The target was a redoxin domain-containing protein from the Chryseobacterium group, possibly a single domain of it, and the binder was a nanobody. Every structure and binding outcome described here was computed rather than measured.

Target sequence: MTFGILHSQELKTYSFQNLPEKLEKPTLIYMKTSWCSICKIQMHQIEKDPELKNQMNEKVYFVIFDTEKSKEKIEFFGKTYQYISNGNAGIHELALELERNKKPVYPTWILINSAGKVLFYQEGLIDNKSLKTMIRKAF

Starting nanobody, numbered sequentially rather than by an antibody scheme: QVQLQESGGGLVQAGGSLRLSCAASGSTSGIYLMGWYRQAPGKQRELVAVIMGGDTLYADSVKGRFTISRDNAKNTVYLQMDSLRPEDTAVYYCNAYKLGGYNTRYWGQGTQVTVSS

The nanobody lay against a helical stretch of the target, from Ser37 to Lys48, and a neighbouring strand and loop, from Glu123 to Asp127. Its Leu33, Leu47, Val50, Met52 and Leu57 surrounded target Ile41, while framework Tyr37 hydrogen-bonded to target Ser37. In CDR2, Asp55 and the Thr56 backbone engaged target His44. CDR1's Tyr32 bridged helix and loop. In CDR3, Tyr97 and Arg105 rested on target Ile38, and Tyr97 and Asn103 made hydrogen bonds to the target's backbone.

## Candidate 1: p.Leu33Phe

Binder Leu33, in CDR1, touched only target Ile41. As I read the prediction, p.Leu33Phe was a gain for binding, and it became the incumbent. Phe33 reached both Ile38 and Ile41, suggesting that the larger ring covered this hydrophobic patch better. Elsewhere, binder Leu99 met target Asp127, and binder Asn103 lost its hydrogen bond to the Glu123 backbone.

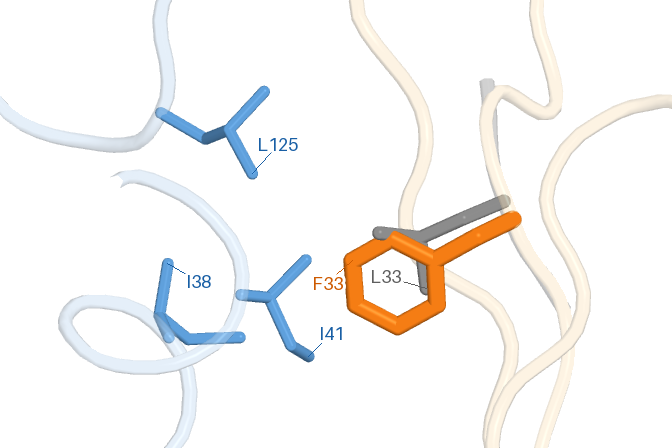
Close-up of p.Leu33Phe with target Ile38, Ile41 and Leu125; in the close-ups, old side chains are gray, new ones orange and target residues blue. Here and below, any dashes link polar atoms that lie close in one sampled model; the text counts only contacts that most of the models share.

## Candidate 2: p.Asp55Ser + p.Asn103Ser

Binder Asp55 hydrogen-bonded to target His44 and formed a salt bridge with Lys48; Asn103 had no stable contact in this incumbent. Bearing both substitutions, the binder was predicted to bind far less strongly. No reliable pose emerged. Losing the charge opposite Lys48 was a plausible cause, though the edits were not separated.

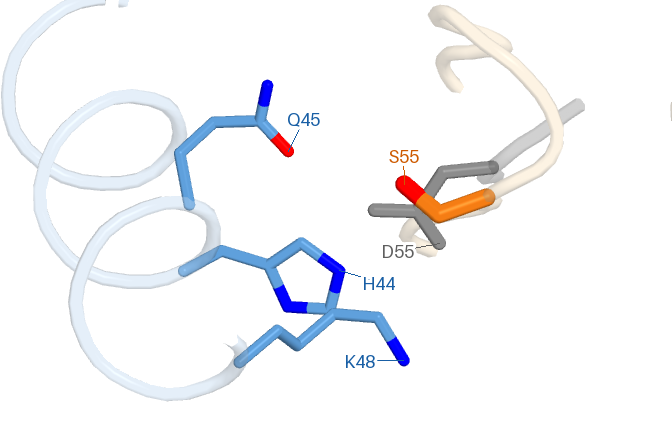
The p.Asp55Ser edit with target His44, Gln45 and Lys48.

## Candidate 3: p.Leu57Met + p.Arg105Gln

CDR2's Leu57 lay against target Ile41 and His44, and CDR3's Arg105 against Ile38. I flagged the pair as a predicted affinity gain, and both edits entered the incumbent. Met57 kept the old contacts and added Lys40, while Gln105 only grazed Ile38. Methionine's longer, flexible chain may have followed the helix better, but either edit could have been responsible.

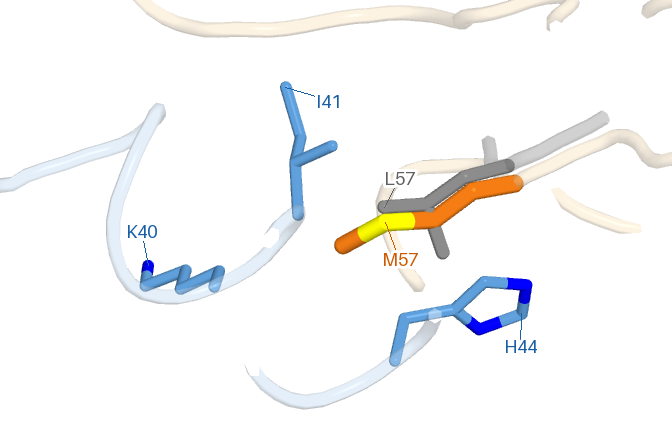
The p.Leu57Met edit with target Lys40, Ile41 and His44.

## Candidate 4: p.Leu99Asn

Leu99, in CDR3, only brushed target Leu125 and Asp127. To my eye, the prediction made p.Leu99Asn a large loss for binding. Asn99 found no lasting partner. Binder Gln105 settled onto target Ile38, but Asn103 lost a hydrogen bond to the Leu125 backbone that was present in the incumbent. Leucine may have mattered more for shaping CDR3 than for direct contact.

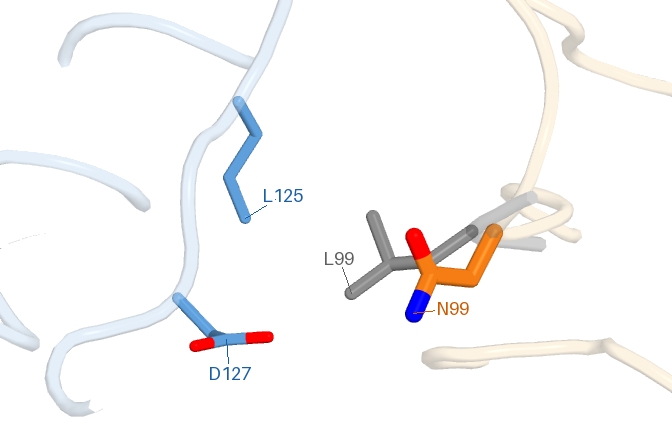
The p.Leu99Asn edit with target Leu125 and Asp127.

## Candidate 5: p.Tyr97Arg

Binder Tyr97 sat against target Ile38 and Leu125 and hydrogen-bonded to the Leu125 backbone. With arginine there, the binder was expected to bind much less strongly. It adopted a different pose, in which its Arg97 formed a salt bridge with the target's Glu97. A charged side chain probably suited the original hydrophobic site poorly.

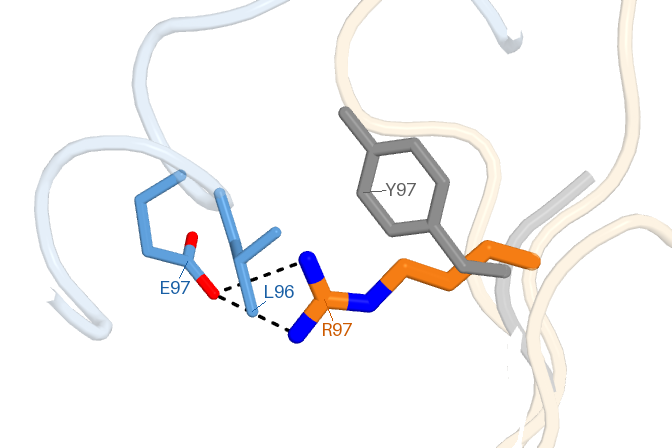
The p.Tyr97Arg edit with target Leu96 and Glu97, the old binder laid onto the new pose.

## Candidate 6: p.Tyr32Asn + p.Tyr97Ile

Binder Tyr32 hydrogen-bonded to target Gln45 and leaned on Gln45, Leu125 and Asp127; Tyr97 spanned Ile38 and Leu125. The flag here was a large predicted affinity loss. The binder could not be placed with confidence. Both replacements were shorter and lacked a ring, so they probably could not link helix and loop as the tyrosines had.

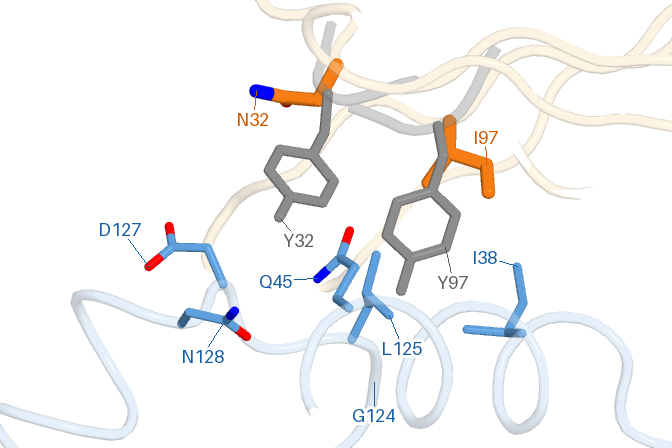
The p.Tyr32Asn + p.Tyr97Ile edits with target Ile38, Gln45, Gly124, Leu125, Asp127 and Asn128.

## Candidate 7: p.Leu99Phe

Binder Leu99 still made only glancing contact with target Leu125 and Asp127. In my reading, p.Leu99Phe was a modelled loss for binding. Phe99 did pack against Leu125, but binder Asn103 again lost its backbone hydrogen bond there. Since a polar and an aromatic replacement both cost that bond, leucine's shape may have helped position CDR3.

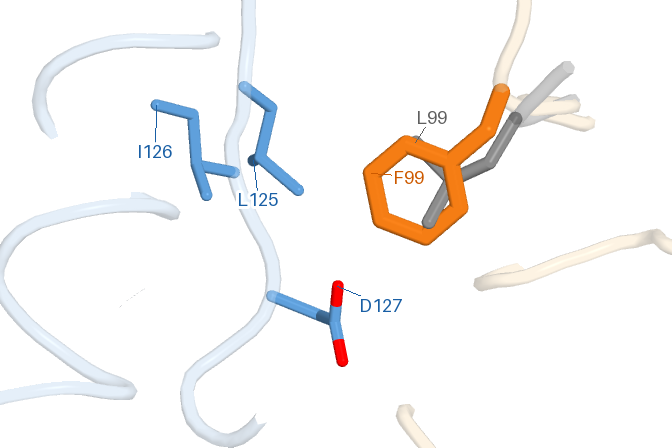
The p.Leu99Phe edit with target Leu125, Ile126 and Asp127.

## Candidate 8: p.Met52Phe + p.Gln105Tyr

CDR2's Met52 rested on target Ile41, and Gln105 skimmed Ile38. Carrying the two aromatic substitutions, the binder was predicted to bind far more weakly. Its placement became uncertain. The rigid rings may have crowded the helix, although no contacts were available to show whether either did.

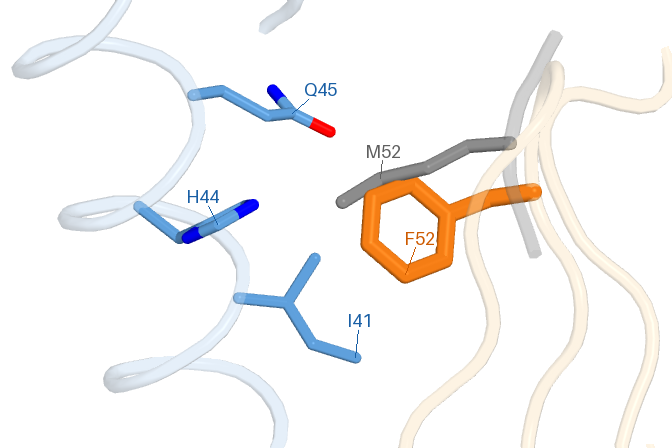
The p.Met52Phe edit with target Ile41, His44 and Gln45.

## Candidate 9: p.Tyr97Trp + p.Leu99Tyr

Both binder residues faced target Leu125, Tyr97 with packing and a hydrogen bond, Leu99 only lightly. I flagged this pair as a steep drop in computed affinity. No dependable pose was found. Tryptophan lacks tyrosine's hydroxyl and both edits added bulk, so either a lost bond or crowding could have contributed.

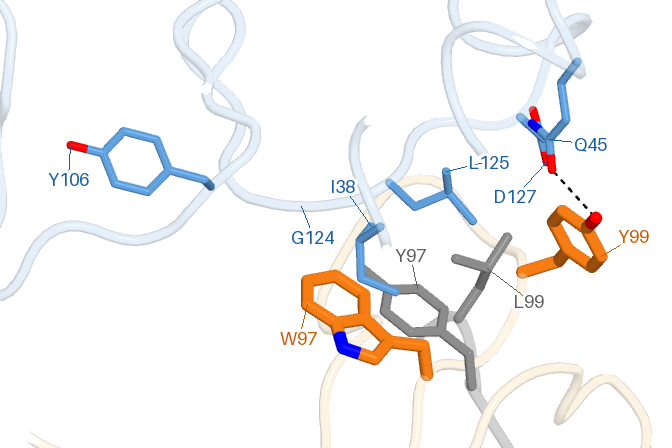
The p.Tyr97Trp + p.Leu99Tyr edits with target Ile38, Gln45, Tyr106, Gly124, Leu125 and Asp127.

## Candidate 10: p.Met52Asn + p.Gly101Pro

Binder Met52 touched target Ile41, whereas Gly101, in CDR3, had no regular partner. The way I saw it, the pair was a predicted gain for binding, and it became the incumbent. Asn52 only grazed target Gln45, and Pro101 made no stable contact, so the contacts did not explain the gain. Proline may have stiffened CDR3, or the smaller residue at 52 eased the fit; neither was tested alone.

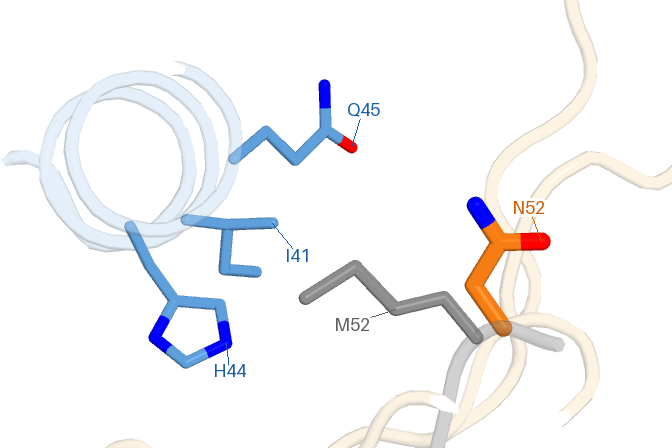
The p.Met52Asn edit with target Ile41, His44 and Gln45.

## Candidate 11: p.Tyr32Val + p.Asp55Leu

Binder Tyr32 hydrogen-bonded to target Gln45, and Asp55 engaged His44 and Lys48. Bearing these substitutions, the binder was modelled as binding much less strongly. It had no trustworthy pose. Neither aliphatic side chain could form the old hydrogen bonds or salt bridge, which probably loosened two anchors at once.

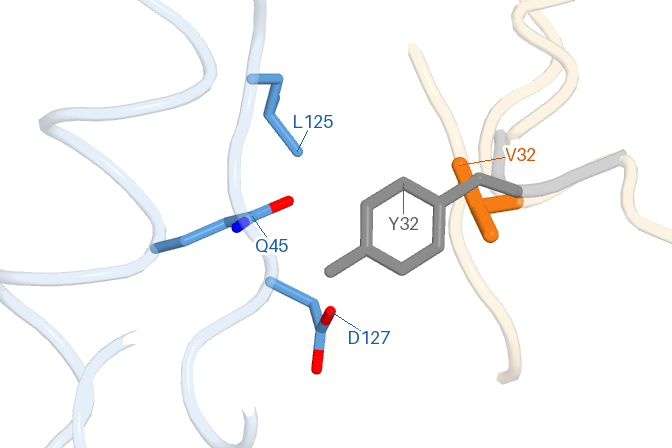
The p.Tyr32Val edit with target Gln45, Leu125 and Asp127, the variant laid onto the earlier design's pose.

## Candidate 12: p.Tyr32Glu + p.Met57Leu

Binder Tyr32 reached from target Gln45 to Leu125 and Asp127, and Met57 covered Lys40, Ile41 and His44. This candidate drew a flag for a large predicted affinity loss. The pose was unresolved. Leucine at 57 had been compatible with earlier designs, so I suspected Glu32, which removed the ring and could have brought negative charge near Asp127.

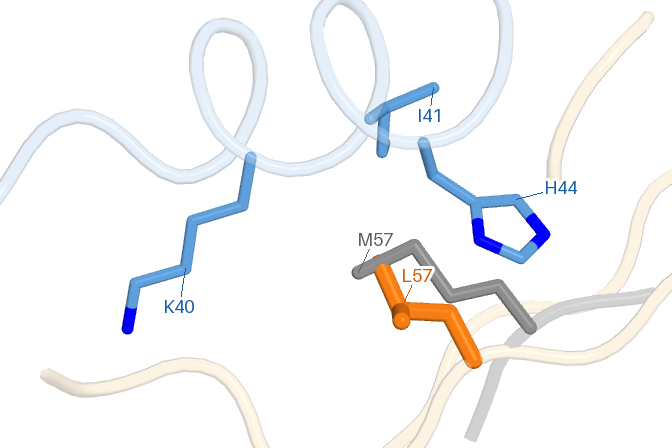
The p.Met57Leu edit with target Lys40, Ile41 and His44.

## Candidate 13: p.Asp55Glu + p.Met57Val

In CDR2, Asp55 held target His44 and Lys48, while Met57 lay along Lys40, Ile41 and His44. I read the pair as a major computed loss for binding. No convincing arrangement emerged, even with the negative charge retained. Glutamate may have been too long for the old geometry, or valine too short to cover the helix.

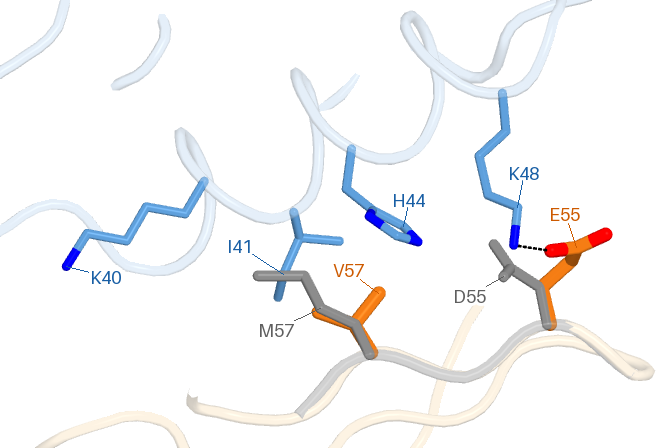
The p.Asp55Glu + p.Met57Val edits with target Lys40, Ile41, His44 and Lys48.

## Candidate 14: p.Tyr32Val + p.Phe33Ile

In CDR1, Tyr32 met target Gln45, Leu125 and Asp127, and Phe33 covered Ile38 and Ile41. With both substitutions, the binder was expected to bind far less strongly. It could not be reliably positioned. The smaller, branched side chains stayed hydrophobic but probably lacked the rings' reach.

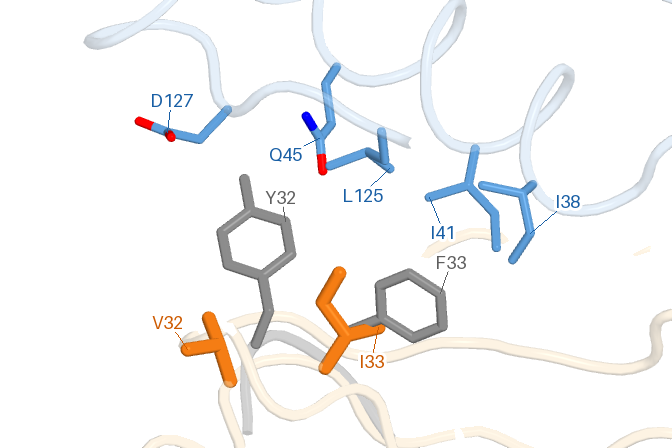
The p.Tyr32Val + p.Phe33Ile edits with target Ile38, Ile41, Gln45, Leu125 and Asp127, the variant laid onto the earlier design's pose.

## Candidate 15: p.Val50Leu

Val50, in CDR2, sat against target Ile41. The flag on p.Val50Leu was a large loss of predicted affinity. Leu50 still touched Ile41, so the contacts offered no explanation. One extra carbon and different branching may have disturbed the close fit around that residue.

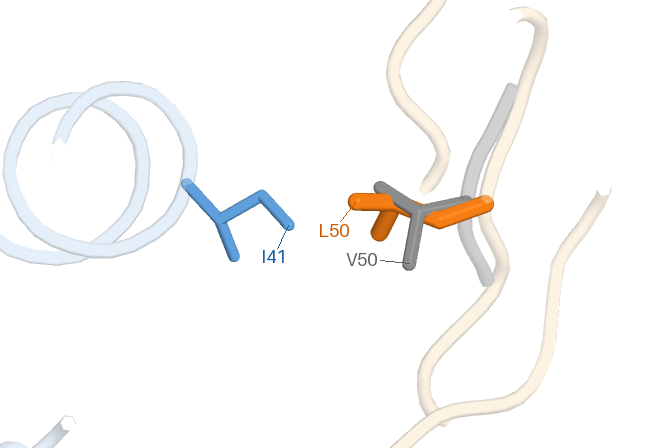
The p.Val50Leu edit with target Ile41.

## Candidate 16: p.Tyr32Phe

Binder Tyr32 combined a hydrogen bond to target Gln45 with packing on Gln45, Leu125 and Asp127. As I saw it, p.Tyr32Phe was a predicted loss for binding. Phe32 kept all three packing partners but lost the hydrogen bond. Because only the hydroxyl was removed, that bond appeared useful, while the ring seemed sufficient to preserve the packing.

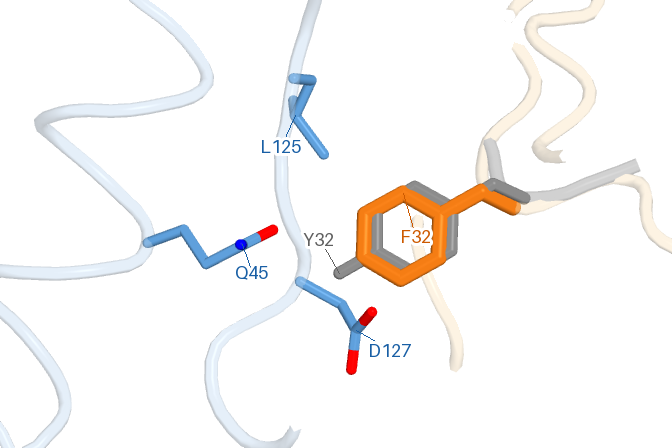
The p.Tyr32Phe edit with target Gln45, Leu125 and Asp127.

## Candidate 17: p.Tyr32Arg + p.Asn103Ser

Binder Tyr32 bridged target Gln45 and the loop, where Asn103 hydrogen-bonded to the Leu125 backbone. Bearing this pair, the binder was predicted to bind much more weakly. No credible pose resulted, despite arginine's potential to pair with target Asp127. The missing ring, serine's shorter reach, or both may have been responsible.

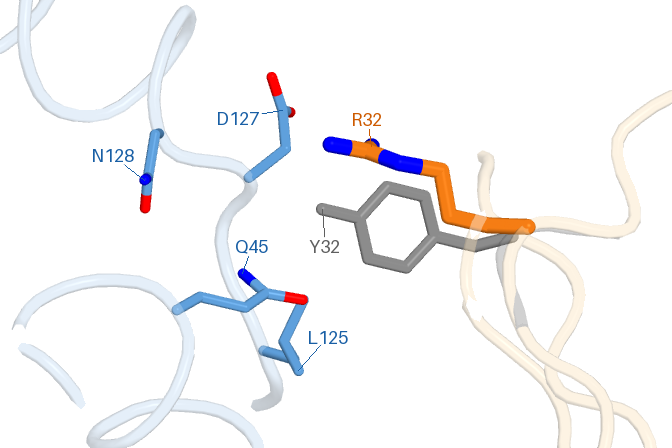
The p.Tyr32Arg edit with target Gln45, Leu125, Asp127 and Asn128, the variant laid onto the earlier design's pose.

## What the target favored

The best design was candidate 10, carrying p.Leu33Phe + p.Met52Asn + p.Leu57Met + p.Gly101Pro + p.Gln105 in place of the starting Arg105. Its predicted binding was far better than the start's, with a confidently modelled interface.

Final nanobody: QVQLQESGGGLVQAGGSLRLSCAASGSTSGIYFMGWYRQAPGKQRELVAVINGGDTMYADSVKGRFTISRDNAKNTVYLQMDSLRPEDTAVYYCNAYKLGPYNTQYWGQGTQVTVSS

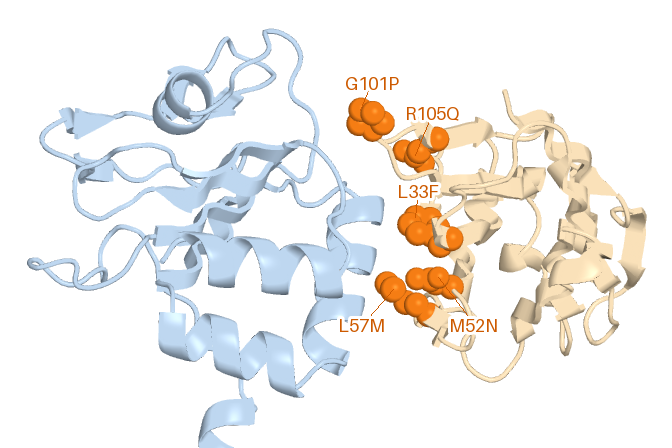
The whole final complex, with the target pale blue, the binder pale orange and side chains that differ from the start as orange spheres.

The predictions favored a fitted hydrophobic surface around target Ile38 and Ile41: an aromatic Phe33, a compact Val50 and, with less direct evidence, a flexible Met57. Framework Tyr37 and Leu47 covered target Ser37 but were never varied.

Around that patch, they favored tyrosines at binder positions 32 and 97, each combining ring packing with a hydrogen bond, to target Gln45 and the Leu125 backbone respectively. Binder Asp55 supplied a short acidic side chain for target His44 and Lys48, although it was only ever changed alongside other edits. The Thr56 backbone also held His44. Leu99 was preferred despite its light contact, perhaps because it supported Asn103's bond to the target loop. Asn52, Pro101 and Gln105 came in through paired edits, so their individual value remained unknown.

The predictions argued against removing the hydroxyl at binder position 32, placing arginine at 97, enlarging Val50 or exchanging Leu99 for a polar or aromatic residue. Added bulk helped at 33, but every other candidate that introduced a new aromatic ring fared worse.